The site considered here, on the ribonuclease VapC from an Actinomycetes bacterium, posed a mixed chemical problem. It combined an exposed strand, with backbone groups available for hydrogen bonding, and a surface on which acidic side chains lay among hydrophobic ones. A binder had to cover the nonpolar patches while accommodating the charges next to them. All structures and binding effects described here were computed, and none was measured.

Target sequence: MIIYVDTSVLVTLIKRESTTDPVIAYLDDLTEDQHPLVAGQLVETEMRRVANRFGIDQMAVLPVLERINVVDHTPVDFRQAGLMQSRELGTLDALHLATALRTQASALLTFDTRLERYCVMLGLPVLDVHRPRTRPNLGAYAH

Starting design, a 68-residue minibinder: MLTPEEAFAEAERFVRENPDKFRSAELDSATGVIRIVATSGITYRIYGLGRNATALQRWLARLLRMPP

Modelled complex:
């Protein structure tokens, strides 16, 4: 299964948050299970902007990029991103999704609710780092 | 510890050894980024990860698992 991972997930690996440890565990499990992780080159730019904004050493970005298969965006990706019919989807999220679709991602990993809503509309699965895909949800509850 | 040029030599060797899946490798000497073009047309970026040869080989091995 090819999983596209966006910047909202990856940045937790350079700017520690409550989701950081669940993200690390989830990505490690996917890699161990031989599921390729993919992201477009935009993730490098976005993470370096975050590092700059918060005074984080630029060298912190490299180990995150080592976890995934980073691919170039193409002119087709930019055009397809512009054509997406969603009034709320931002330009950068649309570009992520266009690249995910071109690379034949079977699922997306994102914390961005606008991107998640559009993926649900398209029928593209969105994974949750707190809920394993193959396990019964033994703690099933309304949040 | 590998330089960008040493890592590029490994990437070129990797491409030559796997011609059914990969078309070419290119080094951007200004940034140290290596680009590997798959036969599918997907271009993969390697961000100066050549701190040692084992890490680079592990990354290249993962790339082989991408579908064509």
């Amino acid at each position: 299964m090819i999983i596209y991972v966006d910047t909202s997930v990856l940045v937790t690996l350079i700017k520690r948050e409550s989701t950081t440890d669940p993200v690390i565990a989830y990505l490690d499990d996917l890699t161990e299970d031989q599921h390729p992780l993919v992201a477009g080159q935009l993730v490098e730019t976005e993470m370096r902007r975050v590092a700059n904004r918060f005074g984080i050493d630029q060298m912190a970005v490299l180990p995150v990029l080592e976890r995934i298969n980073v691919v170039d965006h193409t002119p087709v990706d930019f055009r397809q991103a512009g054509l997406m019919q969603s009034r709320e989807l931002g330009t950068l999220d649309a570009l992520h999704l266009a690249t995910a679709l071109r690379t034949q991602a079977s699922a997306l990993l994102t914390f961005d609710t606008r991107l998640e809503r559009y993926c649900v509309m398209l029928g593209l699965p969105v994974l949750d780092v707190h809920r394993p895909r193959t396990r019964p949800n033994l703690g099933a509850y309304a949040h | 510890m590998l330089t960008p040029e040493e890592a590029f030599a490994e990437a070129e060797r990797f491409v030559r050894e796997n011609p059914d899946k990969f078309r070419s490798a290119e080094l951007d000497s200004a940034t140290g980024v290596i680009r590997i073009v798959a036969t599918s047309g997907i271009t993969y970026r390697i961000y100066g990860l050549g701190r040692n040869a084992t890490a680079l080989q592990r990354w290249l091995a993962r790339l082989l698992r991408m579908p064509p």

In the starting model, the binder's third strand (I42 to Y47) ran along target residues N69 to D72. The binder's second helix and the following loop reached target E66, Q34 and a patch formed by I2, P36 and V38. Each round made one mutation in the binder and compared the result with the best design so far.

## Round 1: Y44D

Swapping in Y44D gave a much weaker predicted binder. Y44, in the binder's third strand, had rested against target N69 and V71. With aspartate there, the model could not place the binder reliably, so no new contacts could be assigned. The likely cause was the exchange of a broad aromatic surface for a short, charged group, which is costly to bury beside a valine. Tyrosine was retained.

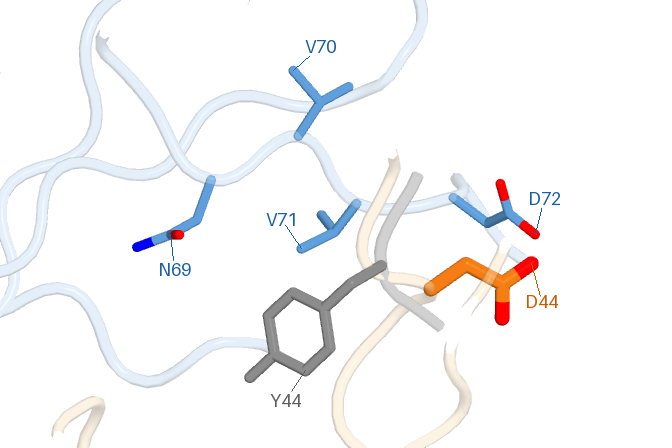
Y44D near target N69, V70, V71 and D72, with the variant laid onto the earlier design's pose; in the close-ups the old side chain is gray, the new one orange and target residues blue. These views use one predicted model apiece and draw its polar contacts as dashes; the text follows the consensus of the predictions, so the two can differ.

## Round 2: R62G

The result for R62G was far poorer predicted binding. R62, in the binder's second helix, had donated a hydrogen bond to the backbone of target E66, and the glycine variant yielded no dependable binding arrangement. Glycine has no side chain to make that bond and also tends to destabilize helices. Either effect could have contributed, and the mutation was dropped.

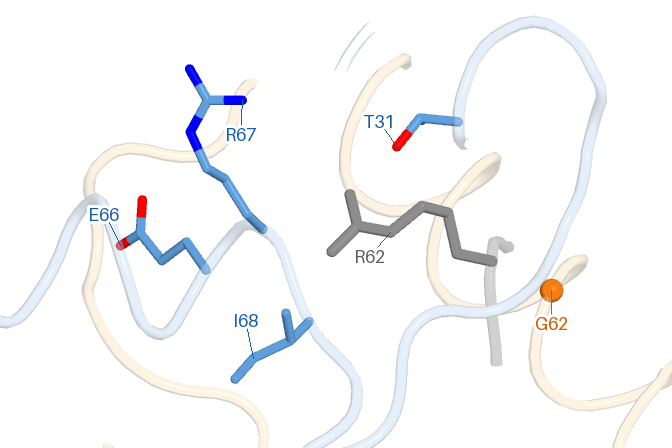
R62G, shown with target T31, E66, R67 and I68.

## Round 3: R35F

With R35F introduced, the predicted affinity for the target fell. R35 had extended from the binder's second strand to form a salt bridge with target D72, whereas phenylalanine made only marginal contact with that residue. An uncharged ring offers little to an aspartate, so the lost charge pair was the probable explanation. Arginine stayed.

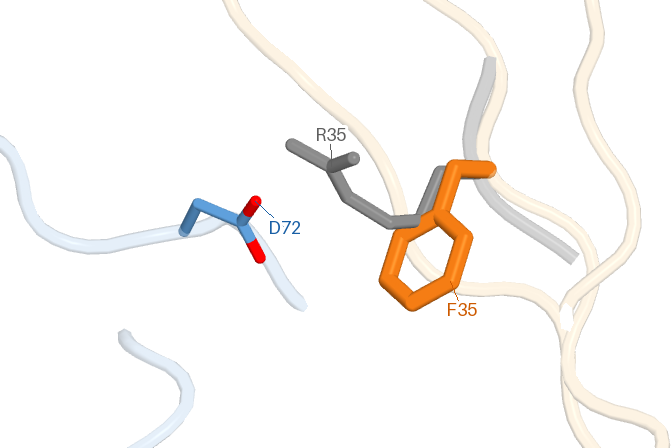
R35F, shown with target D72.

## Round 4: R62K

Swapping in R62K produced a much stronger predicted binder. Lysine kept the hydrogen bond to the backbone of target E66 and added another to the backbone of target I68. Nearby, binder W59 gained contact with target L65.

Both arginine and lysine are long and positively charged, but arginine ends in a wide, flat group and lysine in a compact amine. The smaller tip may have fitted better among the backbone carbonyls where the target's helix ends, letting the binder's helix settle against the surface. This variant became the best design so far.

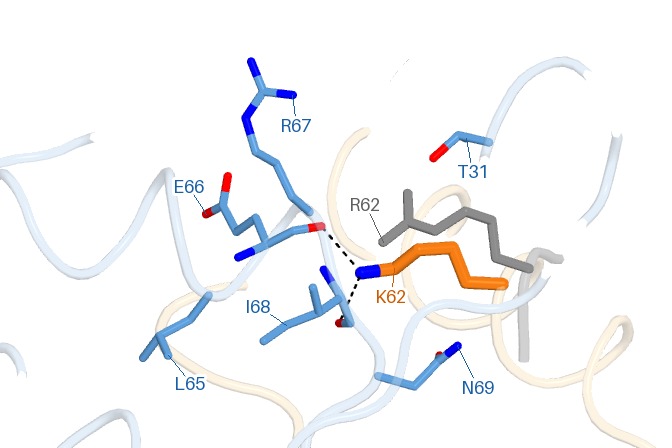
R62K, shown with target T31, L65, E66, R67, I68 and N69.

## Round 5: W59Q

For W59Q, the outcome was improved predicted binding. Tryptophan at this position in the binder's second helix had lain against target L65 and E66, while glutamine touched only E66. Binder K62 also shifted, gaining contact with target R67 and giving up its hydrogen bond to the I68 backbone.

These exchanges did not clearly account for the gain. One possibility was that a flexible, neutral, polar side chain suited the neighborhood of a glutamate better than a bulky ring did. The mutation was carried forward, making R62K/W59Q the best design so far.

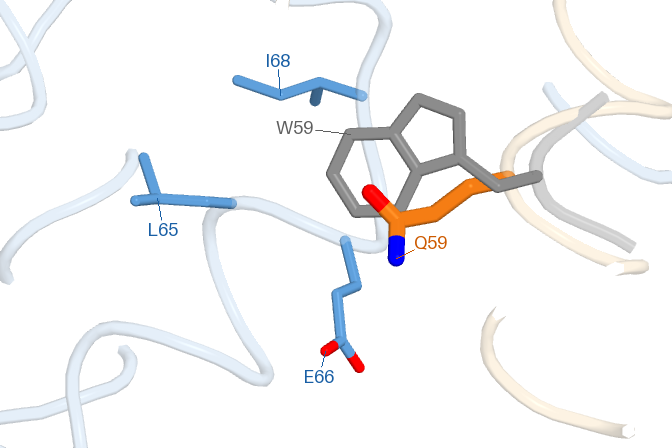
W59Q, shown with target L65, E66 and I68.

## Round 6: Y47H

With Y47H introduced, the modelled affinity declined. Y47, in the binder's third strand, had formed a hydrogen bond to target E44 and packed against E44, L62, L65 and V70. Histidine preserved the hydrogen bond, but of the packing only that with L65 remained. The hydrogen bond alone therefore appeared insufficient, and the larger tyrosine ring probably mattered because it covered the surrounding hydrophobic side chains. Tyrosine was kept.

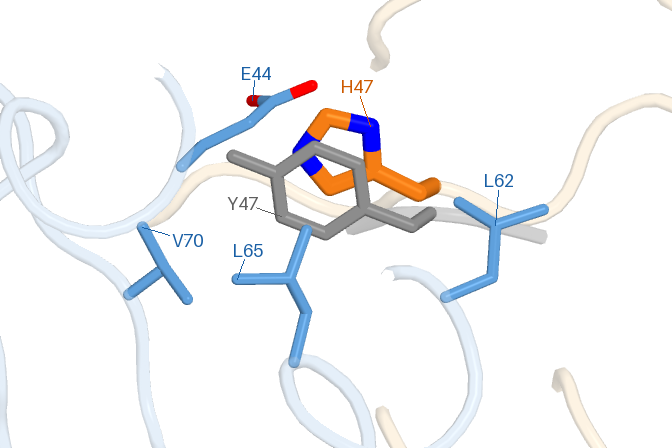
Y47H, shown with target E44, L62, L65 and V70.

## Round 7: M66F

Exchanging methionine for phenylalanine in M66F left a weaker predicted binder. M66, in the loop after the binder's second helix, had sat against target I2, P36, V38 and N69, and phenylalanine reached the same residues. The losses occurred elsewhere: binder Y44 no longer touched target N69, and binder K62 no longer touched target R67. A rigid ring may have held neighboring parts of the binder away from the surface where a flexible methionine could adapt. The mutation was not adopted.

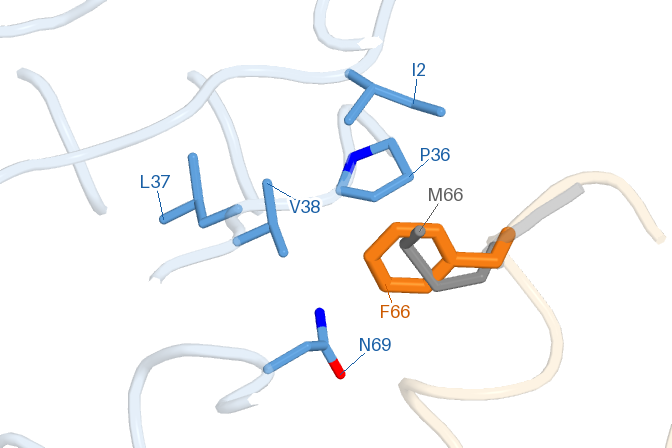
M66F, shown with target I2, P36, L37, V38 and N69.

## Round 8: M66R

The result for M66R was much poorer predicted binding. Arginine kept contact with target I2 and formed a hydrogen bond to the backbone of target T103, but it left P36, V38 and N69. Binder R65 also lost its packing against target Q34. The large, charged side chain seemed unsuited to this mostly nonpolar patch, and its new hydrogen bond did not compensate. Methionine again remained in place.

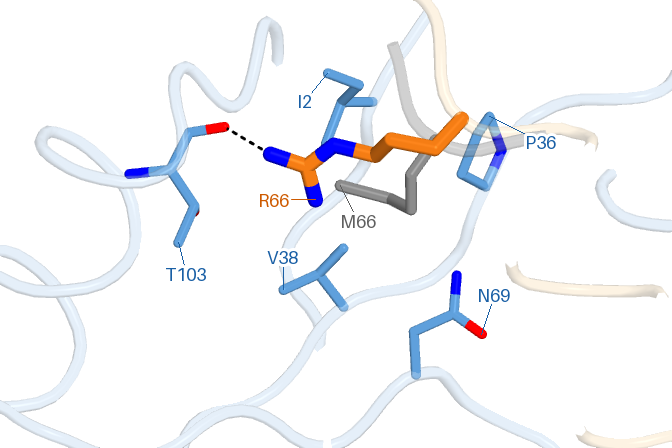
M66R, shown with target I2, P36, V38, N69 and T103.

## Round 9: S29A

With S29A introduced, the predicted affinity held roughly steady. Position 29 lay in a binder loop, and neither serine nor alanine made persistent contact with the target. Removing a hydroxyl group away from the interface apparently mattered little, and the best design so far kept its serine.

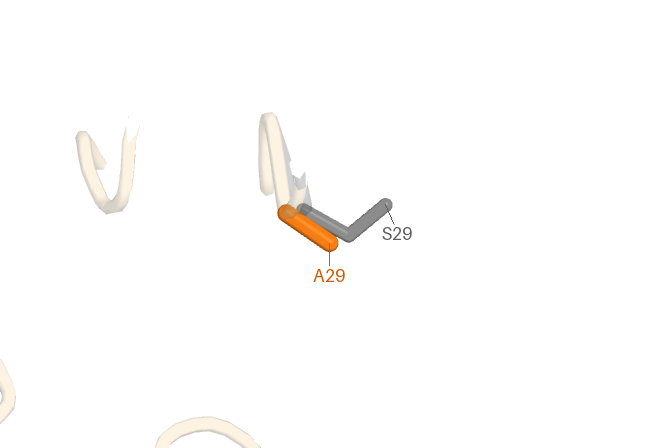
S29A, with no target residue close enough to be drawn.

## Round 10: T43V

Swapping in T43V gave a design predicted to bind much like the best design so far. T43, in the binder's third strand, had packed against target D72 and shared a backbone-to-backbone hydrogen bond with it. Valine did both as well. The two residues have nearly the same branched shape and both favor strands, which suggested that shape and backbone pairing counted here and the hydroxyl was dispensable. The mutation was not carried forward.

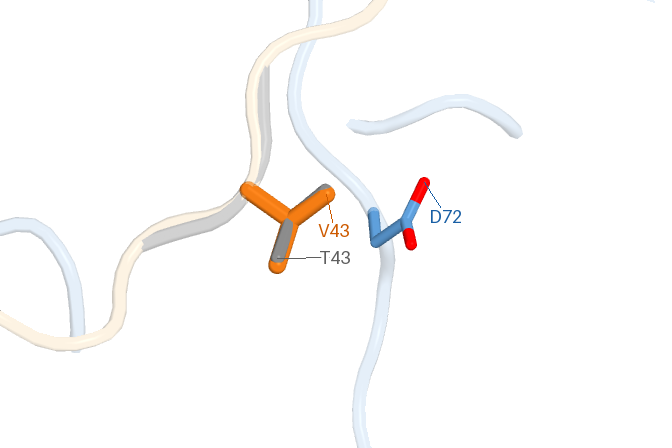
T43V, shown with target D72.

## Round 11: K62T

For K62T, the outcome was poorer predicted binding. Binder K62 had formed a hydrogen bond to the backbone of target E66 and lain against target R67. Threonine lost both interactions and bonded to target N69 instead. It probably lacked the reach and positive charge needed to engage the carbonyls at the end of the target's helix, an interpretation consistent with the earlier glycine result. Lysine was retained.

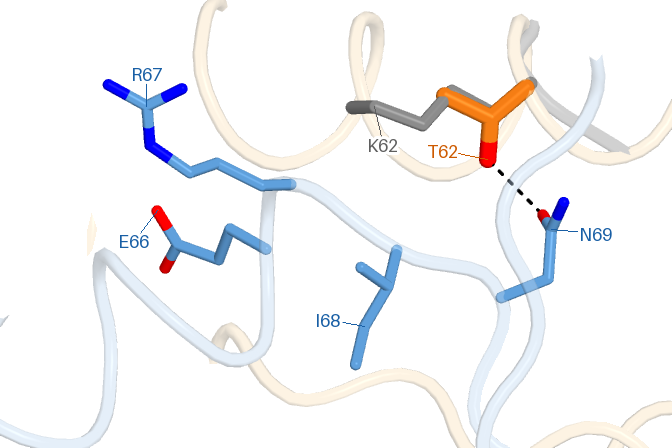
K62T, shown with target E66, R67, I68 and N69.

## Round 12: M66A

With M66A introduced, the computed affinity was essentially unchanged. Alanine in this binder loop touched only target N69, giving up methionine's contacts with I2, P36 and V38. The adjacent binder residue, P67, gained contact with V38 and may have partly covered the vacated surface.

Together with the phenylalanine and arginine variants, this suggested that position 66 did not need to fill the patch, but did need to avoid rigid bulk or a large charged group. The best design so far kept methionine.

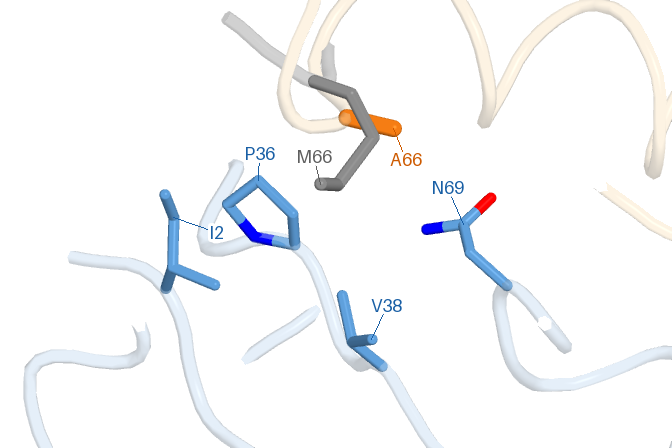
M66A, shown with target I2, P36, V38 and N69.

## Round 13: R65L

Swapping in R65L left predicted binding about the same. R65, at the end of the binder's second helix, had formed a hydrogen bond to target Q34 and packed against Q34 and P36. Leucine kept the packing without the bond. Binder R45 also lost contact with target V71, and binder K62 lost its hydrogen bond to the target E66 backbone.

The contacts did not explain why these losses cost so little, although they cautioned against treating any single modelled hydrogen bond as essential. Arginine stayed in the design.

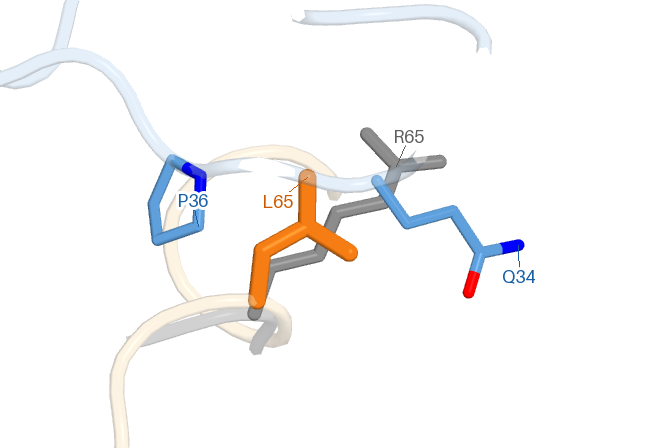
R65L, shown with target Q34 and P36.

## Round 14: R45E

The result for R45E was far poorer predicted binding. R45, in the binder's third strand, had formed a salt bridge with target D72, paired through its backbone with V70, and packed against Q41, V70, V71 and D72. Glutamate preserved the backbone hydrogen bond and all the packing except that with V71. However, it placed a negative charge close to target E44 and D72. Since the strand pairing survived, the switch from attraction to repulsion was the most likely cause. The mutation was discarded.

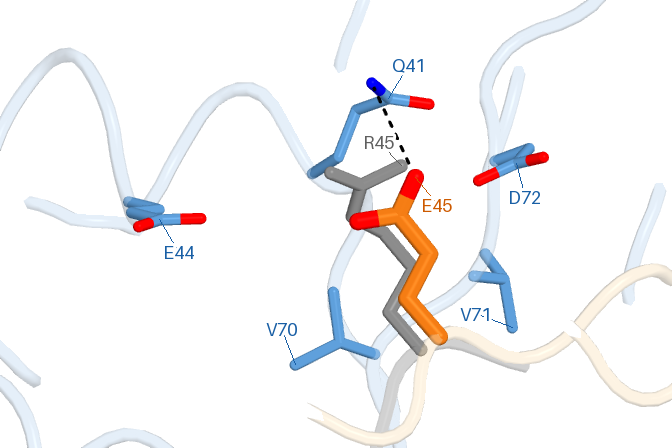
R45E, shown with target Q41, E44, V70, V71 and D72.

## Round 15: G48Y

With G48Y introduced, the predicted affinity rose. Position 48 lay in the loop just beyond the binder's third strand, and neither glycine nor tyrosine made lasting contact with the target. The only new interaction was between binder R51 and target L62. The effect was thus probably indirect: replacing a flexible glycine may have restrained the loop and positioned R51 more favorably, though the contacts could not establish this. The mutation joined R62K/W59Q in the best design so far.

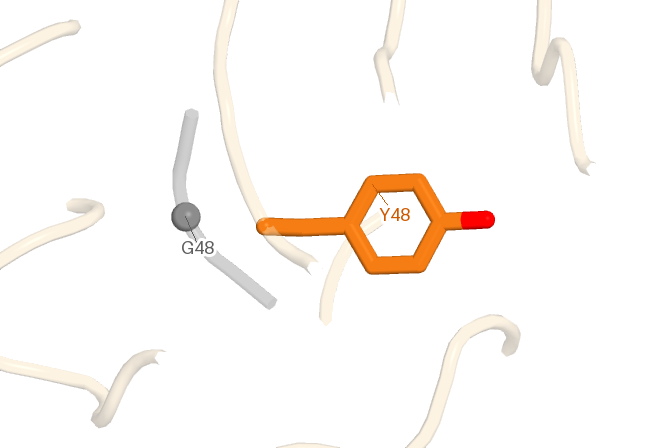
G48Y, with no target residue close enough to be drawn.

## Round 16: K62W

Swapping in K62W yielded a much weaker predicted binder. Binder K62 had formed a hydrogen bond to the target E66 backbone and touched R67 and I68. Tryptophan instead lay against target T31, H35, P36, L37 and N69, and the interface rearranged. Binder L49 gained contact with target L62 and P63 and a backbone hydrogen bond to E66. Meanwhile, binder R35 lost its salt bridge with target D72, and binder I42 left target V71 and T103.

The bulky ring apparently could not occupy lysine's place and shifted the binder, and the new contacts did not make up for those lost along the strand. Lysine was kept.

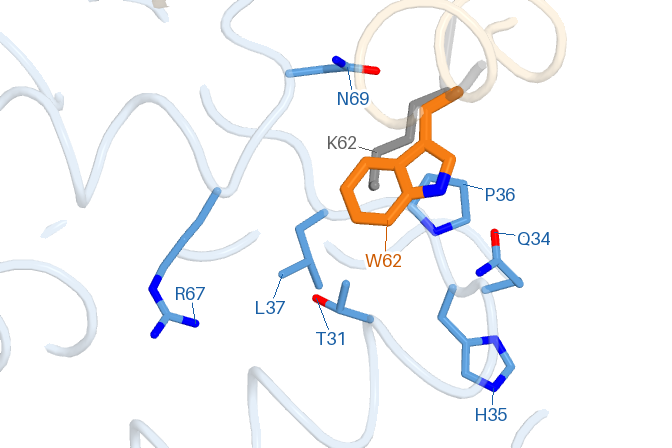
K62W near target T31, Q34, H35, P36, L37, R67 and N69, with the earlier binder laid onto the new pose.

## Round 17: Q59E

For Q59E, the outcome was much poorer predicted binding. Glutamate still lay against target E66, as glutamine had in the binder's second helix, but now brought a like charge next to it. Binder K62 regained a hydrogen bond to the target I68 backbone and lost contact with R67. Because glutamine and glutamate are almost identical in size, the comparison pointed to charge repulsion, which neither glutamine nor the original tryptophan would have incurred. The mutation was not adopted.

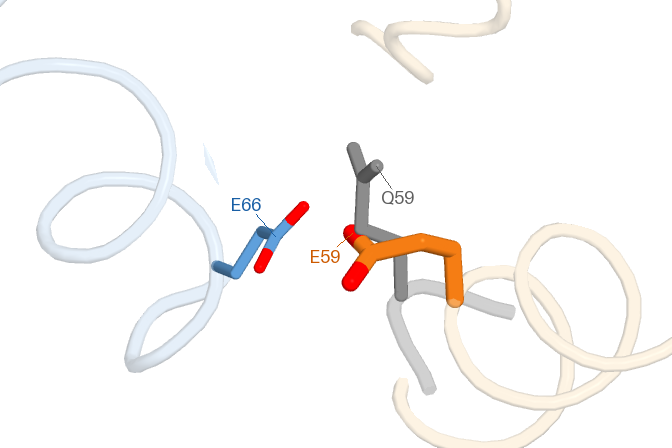
Q59E, shown with target E66.

## Final design

The best design overall was G48Y/W59Q/R62K. It was predicted to bind far better than the starting design, and its interface was modelled with confidence.

Final sequence: MLTPEEAFAEAERFVRENPDKFRSAELDSATGVIRIVATSGITYRIYYLGRNATALQRQLAKLLRMPP

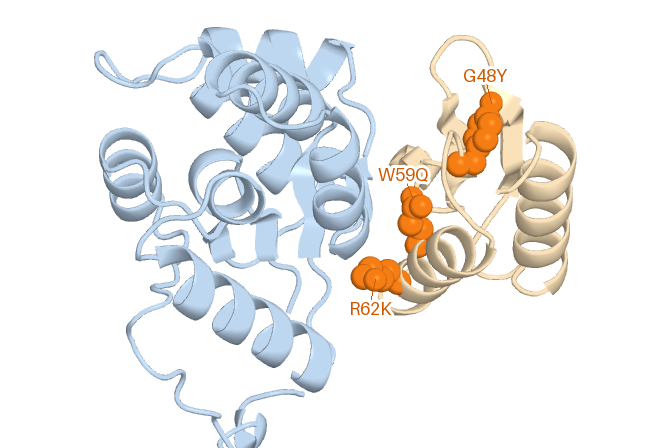
The whole final complex, with the target in pale blue, the binder in pale orange and the side chains that differ from the start as orange spheres.

## What the predictions favored

The predictions favored a binder strand paired with the backbone of target V70 and D72 and supported by aromatic side chains. Binder Y44 covered target N69 and V71, while binder Y47 combined a hydrogen bond to target E44 with hydrophobic packing around it. Binder position 43 accepted either threonine or valine.

Charge had to complement the acidic surface. Arginine was preferred at binder positions 35 and 45, facing target D72, and neutral glutamine at position 59, beside target E66. At binder position 62, the predictions favored a long, slender, positive side chain directed at the target backbone near E66, with lysine well ahead of arginine. Tyrosine was preferred to glycine at binder position 48, apparently indirectly. The edge of the interface was more tolerant, accepting arginine or leucine at binder position 65 and methionine or alanine at 66.

The changes to avoid, according to these predictions, were acidic residues at binder positions 44, 45 and 59, loss of the positive charge at 35, a smaller ring at 47, very short or bulky residues at 62, and a rigid ring or large charged group at 66.